# A minibinder against an AsnC family regulator

The surface covered by the binder combined a helix and a stretch of β-strand on the target, an AsnC family transcriptional regulator from a Paracoccaceae bacterium. The helix offered a mixture of hydrophobic and polar side chains, and the strand ran out into a loop at one end of the site.

Target sequence: MYSLDDIDRRLLAALQTDAQLTSEQLGDHLGLSASQAGRRRHKLDTTGYITGYAAQLNPARLGLSIQAFVQVHLNRHSAEHSKALAQLIARQPEIVSAWALTGEADYLLRVYCAALDDLNRLIQETLLTHPNVARVHSQIVMNQTKADAPLPMAHD

Starting binder: QSFNPSSDSKEGLLAQALFLSEEIHDILGSPKKSKEYYKEAKAMVNKGATLEEIKELYEKYIQ

The predicted pose of the binder on its target:
Amino acid sequence: MYSLDDIDRRLLAALQTDAQLTSEQLGDHLGLSASQAGRRRHKLDTTGYITGYAAQLNPARLGLSIQAFVQVHLNRHSAEHSKALAQLIARQPEIVSAWALTGEADYLLRVYCAALDDLNRLIQETLLTHPNVARVHSQIVMNQTKADAPLPMAHD
Amino acid sequence: QSFNPSSDSKEGLLAQALFLSEEIHDILGSPKKSKEYYKEAKAMVNKGATLEEIKELYEKYIQ
């Protein structure tokens, strides 16, 4: 696996803030030529440190007024049952993220919906009807106090 | 974007109804009764029901 140096870490930090930076702009940030910055960026792309680029969207402008975290508790824990639920979760466009967790809840889902009725429908008709789901508890986000911040760059 | 549920607002009462519907399922194990509660509670809220009336409905469901 390719190992990061300090310049690579600074390049990744800059891209997490503005992914539209050109190789020239990255070079200016890092004390590199545009060519050197471009080669480093390309290598980080091809070695899998950078997994992709995507626009960040405003949910309110899209009519997605409900953001919720949904905790799911399972009846049983097996690879077969976990795979079936993971496939169901993956098919739901309202579920934008999902995590299998340690602790009391087995899964945590991040959900965006237009209205509470849509959230209720997801819970009642998709989640609670699944044979492996024991309980569902939802928490509606009142206010997101911190956005998805850049990942921290560890230093040697 | 913020969601500010006051127990006095329609939106706040619906959020409470959602919470109580989840509690109904925790107690009864019935997705059908949880869904029915939310539908009935929502109809009550649309007609001006109070939080107390929604909680009374909840109590009837879990008896």

In the starting model, the binder's N-terminal loop lay near target I66, I140 and M142. Its first helix reached across to the target strand at R135–S138, and its second followed the target helix from D117 to L128. All structures here were modeled, and every binding outcome is a prediction drawn from those models, not a measurement. Each round changed the parent sequence, meaning the best binder up to that point.

## Round 1: E22→K + K35→M

With E22→K + K35→M, the binder underperformed the parent sequence in silico. E22, on the first helix, had lain against target H137 and hydrogen-bonded to the backbone and side chain of target S138. K35, on the second helix, had contacted target Q124 and formed a salt bridge with target E125. Lysine cannot accept hydrogen bonds as glutamate does, and methionine cannot form a salt bridge, so either change could have hurt. The variant could not be placed reliably on the target.

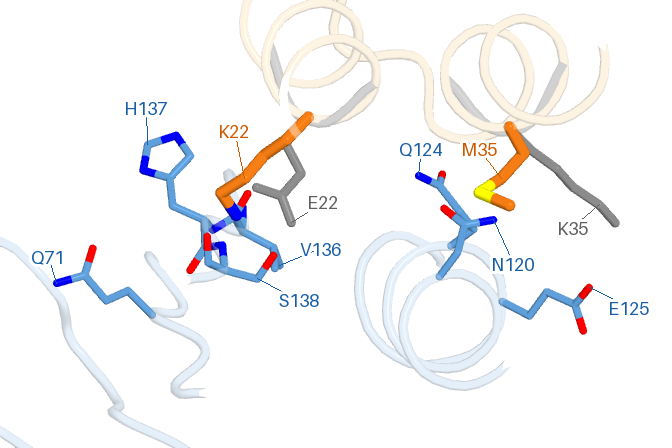
E22→K + K35→M laid onto the parent's pose near target Q124, E125, H137 and S138, with old side chains gray, new ones orange and target residues blue. Dashes in these pictures mark polar contacts in a single prediction; the text counts only contacts that most of the models share.

## Round 2: E11→Y + E22→K

The pair E11→Y + E22→K also scored below the parent sequence. E11, early in the first helix, had only grazed target L116, whereas E22 had been hydrogen-bonded to target S138. The charge reversal shared with round 1 was the natural suspect, but the model was too uncertain to clear the bulky tyrosine.

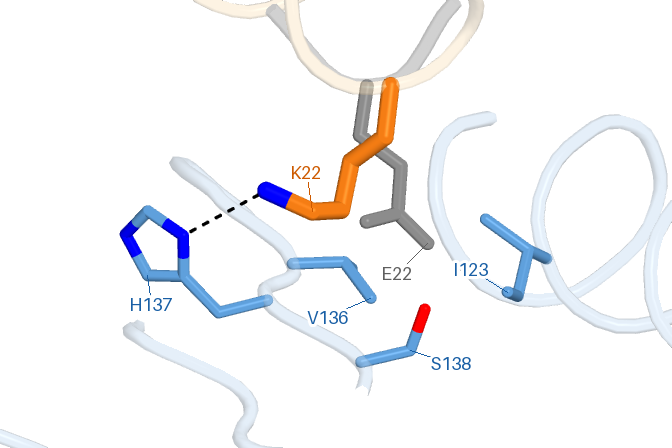
E22→K beside target I123, V136, H137 and S138.

## Round 3: L18→I + I24→V

Predicted affinity was higher with L18→I + I24→V, and this variant became the parent sequence. Both positions lie on the first helix. L18 had rested against target L119 and N120, while isoleucine, which branches closer to the backbone, met L116 and N120. Position 24 made no consistent target contact with either side chain.

Nearby, binder E22 picked up target I123 and V136, and binder D26 traded its contact with target H137 for a salt bridge to R135. Binder K35 lost its packing against target Q124. The helix seemed to have settled a little differently, though this round alone could not divide the credit.

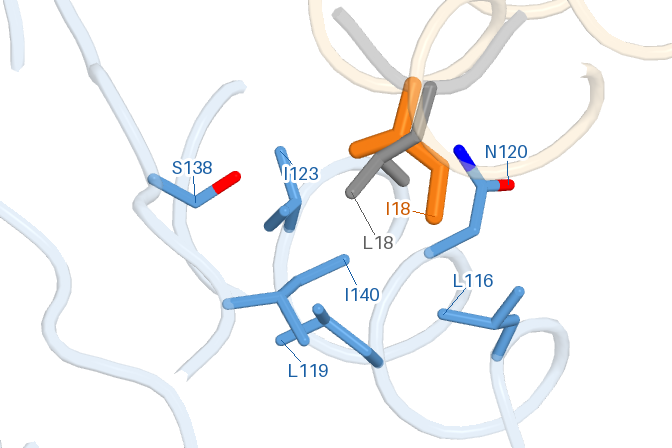
L18→I among target L116, L119, N120 and I123.

## Round 4: P5→F

P5→F left predicted affinity essentially unchanged and was not kept. In the current parent, this N-terminal loop proline had no persistent contact with the target. Phenylalanine reached target M142, and although aromatic rings generally pair well with methionine, the added contact brought no evident benefit.

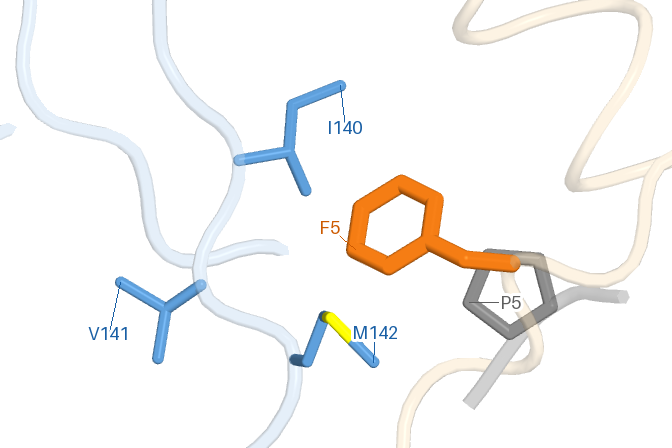
P5→F near target I140, V141 and M142.

## Round 5: I18→L

The reversion I18→L scored below the parent sequence. Leucine moved from target L116 back to L119, still touching N120. The neighbors reverted too: binder E22 lost target I123 and V136, D26 returned from target R135 to H137, and K35 regained its packing against target Q124. Because V24 remained in place, this comparison isolated the advantage of isoleucine at 18. The two side chains are isomers, so shape was the likely reason, and I18 stayed.

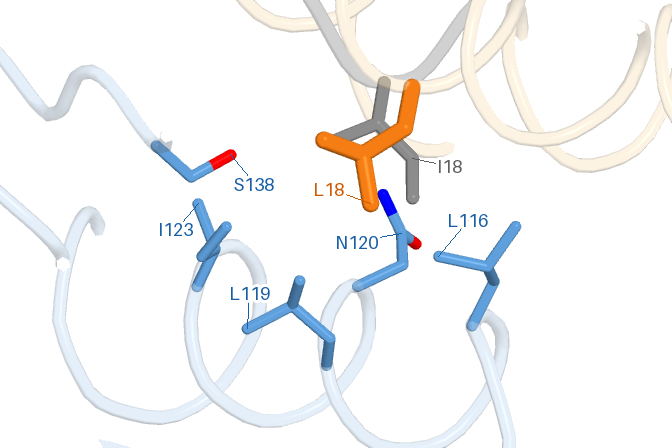
I18→L among target L116, L119, N120 and I123.

## Round 6: F3→L + E22→R

Combining F3→L + E22→R gave a far lower predicted affinity. F3, in the N-terminal loop, had nestled against target I66, L116 and I140, with its backbone hydrogen-bonded to that of target M142. Leucine offered less hydrophobic surface there, while arginine put a long, positive donor where glutamate had bonded to target S138. No dependable complex emerged to separate the two effects.

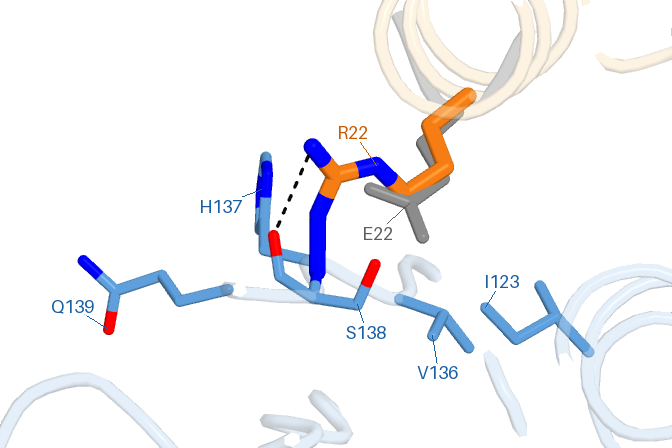
E22→R beside target I123, V136, H137 and S138.

## Round 7: E22→H + P31→Y

The variant carrying E22→H + P31→Y underperformed by a wide margin in silico, and its position on the target was unresolved. Histidine can hydrogen-bond, but it may have lacked the reach and geometry of E22 at target S138. P31, at the beginning of the second helix, had sat against target L128, and tyrosine might have crowded that spot.

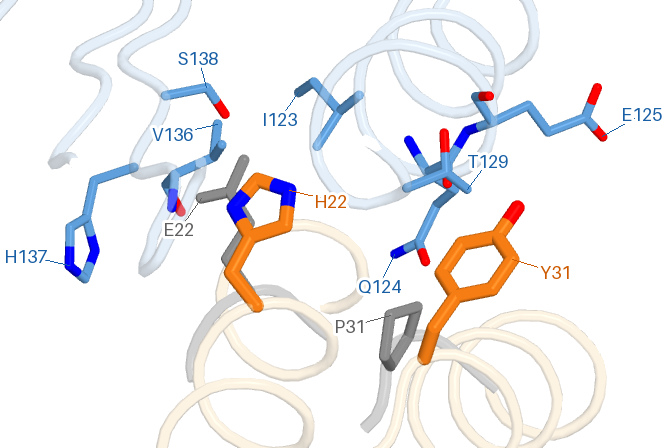
E22→H + P31→Y with target I123, Q124, T129, H137 and S138.

## Round 8: E11→G + I18→M

E11→G + I18→M scored below the parent sequence. Glycine removed only a glancing contact with target L116, but it also tends to destabilize helices. Methionine put a flexible, unbranched chain where isoleucine had fitted against target L116 and N120. Either could have unsettled the first helix, though the modeled binding mode was too doubtful to tell.

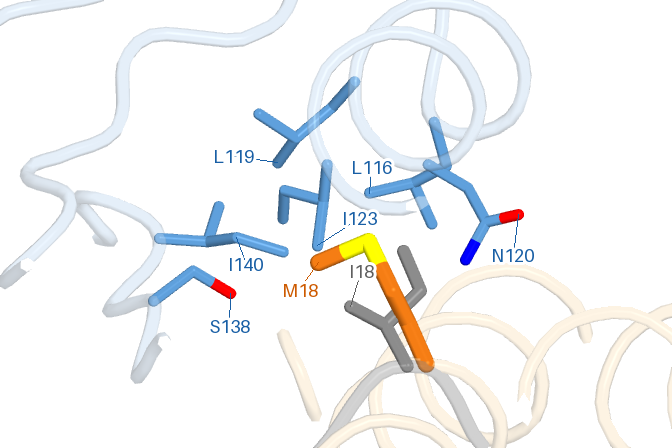
I18→M among target L116, L119, N120 and I123.

## Round 9: F3→I + E23→Y

With F3→I + E23→Y, the binder scored about level with the parent sequence, which was retained. Isoleucine still met target I66 and L116 but lost I140 and the backbone bond to M142. On the first helix, tyrosine gave up the hydrogen bond from E23 to target H137 and found no lasting partner.

Other binder residues appeared to compensate: N4 touched target M142, F19 covered target I140, and D26 switched from target R135 to H137. A smaller hydrophobic residue was thus tolerated at position 3, which cast more suspicion on the arginine in round 6.

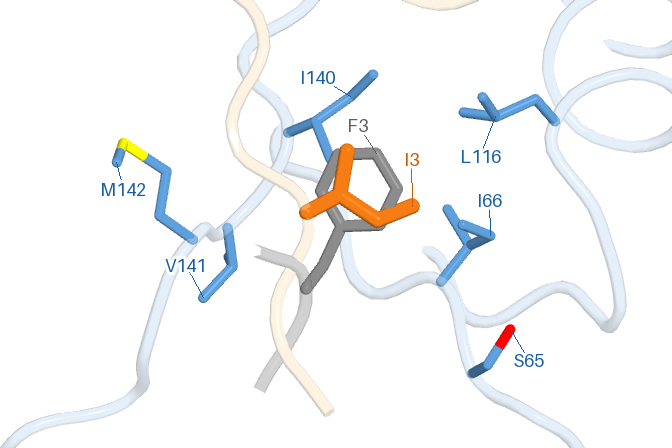
F3→I near target I66, L116, I140 and M142.

## Round 10: E22→G + D26→Q

Predicted affinity was much lower for E22→G + D26→Q. Glycine removed the side chain that had bonded to target S138 and lain along I123, V136 and H137. One helical turn away, neutral glutamine could not reproduce the salt bridge from D26 to target R135. The binder had lost both of these acids facing the strand, which plausibly explained why no credible docking was found.

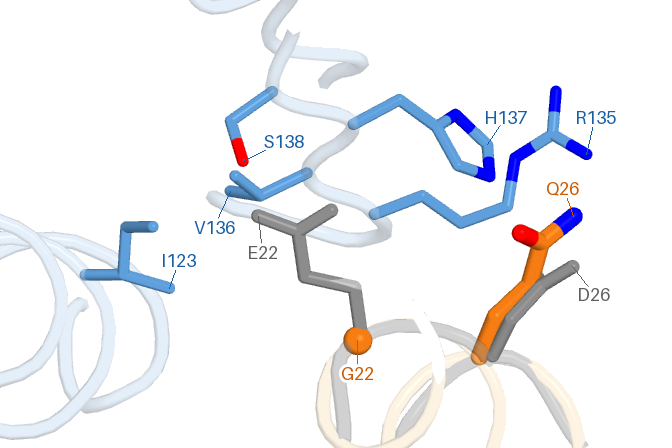
E22→G + D26→Q laid onto the parent's pose beside target R135, V136, H137 and S138.

## Round 11: H25→R + D26→E

H25→R + D26→E scored far below the parent sequence, again without a trustworthy model of the complex. H25, late in the first helix, had leaned on target L128, and D26 had paired with target R135. Glutamate preserved the negative charge, but both replacements were longer, and arginine added positive charge near R135. Crowding or repulsion was a reasonable guess.

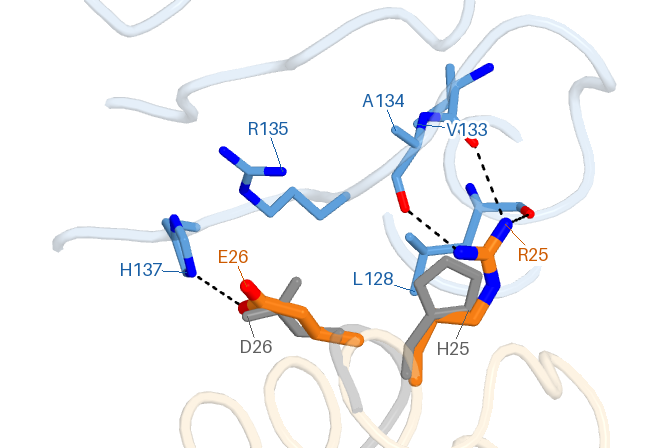
H25→R + D26→E near target L128, A134, R135 and H137.

## Round 12: E11→S + P31→A

The changes E11→S + P31→A made no appreciable difference in silico and were not carried forward. Serine brushed target L116 much as glutamate had, and alanine preserved the contact with target L128. Apparently neither the charge at 11 nor the proline ring at 31 was essential.

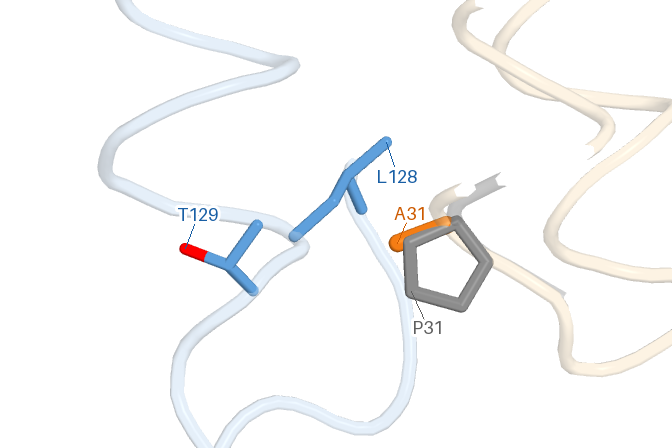
P31→A beside target L128 and T129.

## Round 13: H25→N

H25→N outperformed the parent sequence by a large margin in silico and took its place. Asparagine kept histidine's contact with target L128 and added a hydrogen bond to the backbone of target A134. Its short amide probably had the right reach to satisfy a backbone group on the strand.

Binder D26 returned to target H137, losing the R135 salt bridge, while K35 regained its packing against target Q124 and E22 lost target I123. Similar shifts had accompanied the lower score in round 5, so the new bond to A134 was the likelier source of the gain.

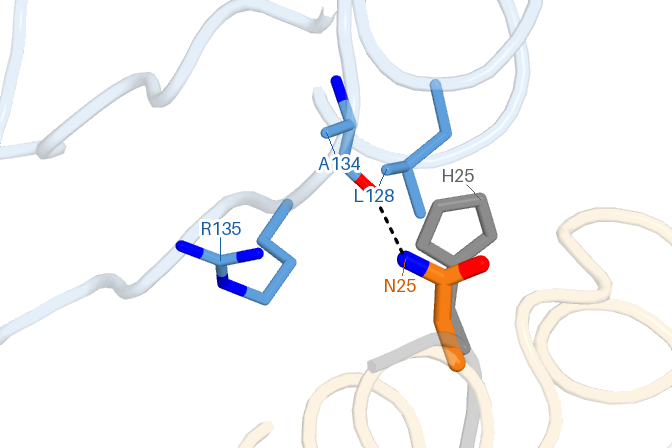
H25→N beside target L128, A134 and R135.

## Round 14: P31→M + K42→F

For P31→M + K42→F, predicted affinity was far lower. Methionine kept target L128 and extended to T129. Further along the second helix, phenylalanine still touched target D117 but could not form the salt bridge that K42 had made. Binder K35 also lost its packing against target Q124. A nonpolar ring beside a carboxylate seemed a poor exchange, although methionine's bulk may also have contributed.

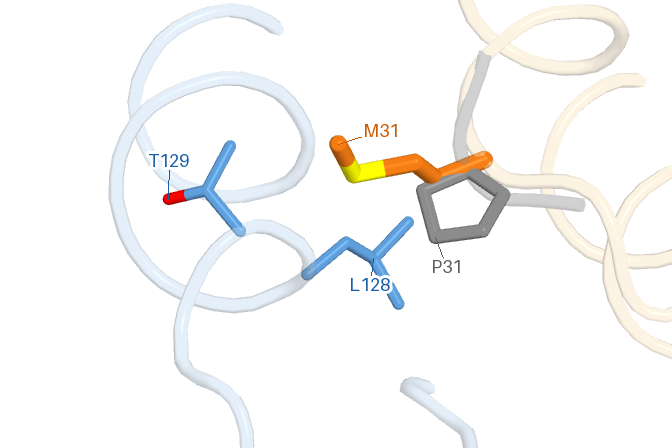
P31→M beside target L128 and T129.

## Round 15: Q1→I + S34→L

The binder with Q1→I + S34→L fell well below the parent sequence in predicted affinity. At the N-terminus, isoleucine replaced glutamine's fleeting contacts with packing against target P59, S65 and Y112. On the second helix, leucine touched target Q124 and L128 but gave up serine's hydrogen bond to Q124.

Binder S21 and the K35 backbone lost their bonds to Q124 as well, and K42 lost its packing against target D117. Stripping the Q124 amide of these partners probably outweighed the new hydrophobic contacts, though neither change was tested alone.

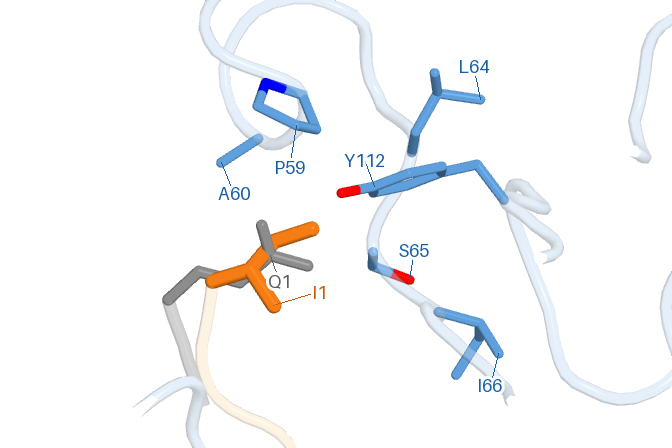
Q1→I near target P59, S65 and Y112.

## Round 16: E22→L + K35→E

E22→L + K35→E badly underperformed the parent sequence in silico, and the modeling did not settle on a binding mode. Leucine is close to glutamate in size, but its side chain could not hydrogen-bond to target S138. K35 had lain against target Q124, and glutamate there would bring negative charge toward target E125. Both were plausible liabilities.

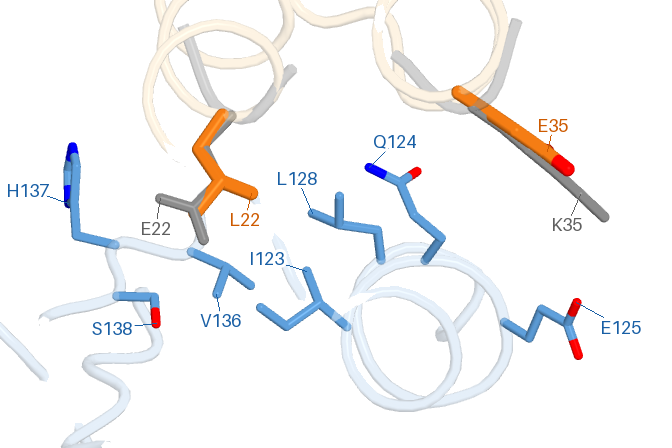
E22→L + K35→E with target Q124, E125, V136, H137 and S138.

## Round 17: S2→H + E11→D

S2→H + E11→D scored above the parent sequence and was kept. In the N-terminal loop, serine had only skimmed target M142 and N143, whereas histidine lay against N143 and hydrogen-bonded to it. The shorter aspartate at 11 made firmer contact with target L116. Binder Q1 gained target Q67, while K42 lost packing against target D117 but kept the salt bridge. Better anchoring of the loop was an attractive explanation, but the two changes were not separated.

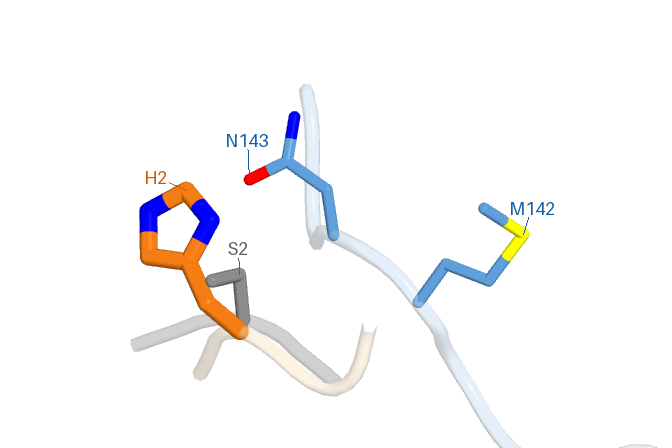
S2→H beside target M142 and N143.

## The resulting binder

The best design overall carried S2→H + E11→D + L18→I + I24→V + H25→N. Its predicted affinity was far higher than that of the starting binder, and its interface was modeled with confidence.

Final binder: QHFNPSSDSKDGLLAQAIFLSEEVNDILGSPKKSKEYYKEAKAMVNKGATLEEIKELYEKYIQ

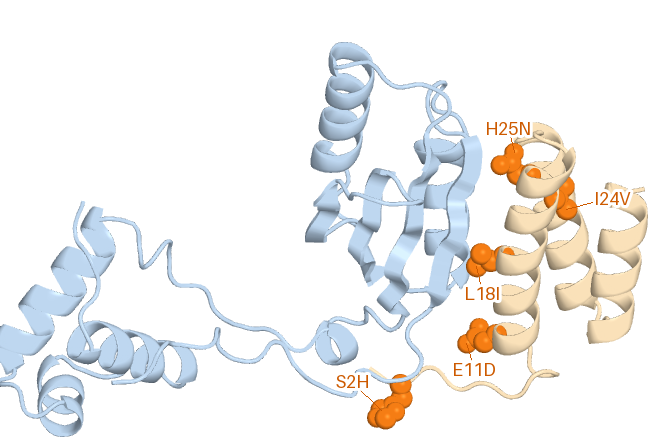
The whole final complex, with the target pale blue, the binder pale orange and the side chains that differ from the start as orange spheres.

## What this target wants from a binder

Along the target strand, the predictions favored polar side chains of suitable length: binder N25 for the A134 backbone, E22 for S138, and D26 beside R135 and H137. Asparagine at 25 had the clearest support. Every variant lacking E22 fared worse, although each also carried a second change.

Along the target helix, the models preferred isoleucine to leucine at binder position 18, against L116 and N120. They also favored designs that kept binder S21, S34 and the K35 backbone bonded to target Q124, a lysine at 42 opposite target D117, and a small residue at 31 against target L128.

In the binder's N-terminal loop, phenylalanine or isoleucine at 3 covered target I66 and L116. Histidine at 2 reached target N143 and was favored together with aspartate at 11.

The predictions argued against removing or reversing the acid at 22, lengthening 25 and 26 together, or putting bulk at 31. Above all, they disfavored variants that traded hydrogen bonds and salt bridges for hydrophobic contact.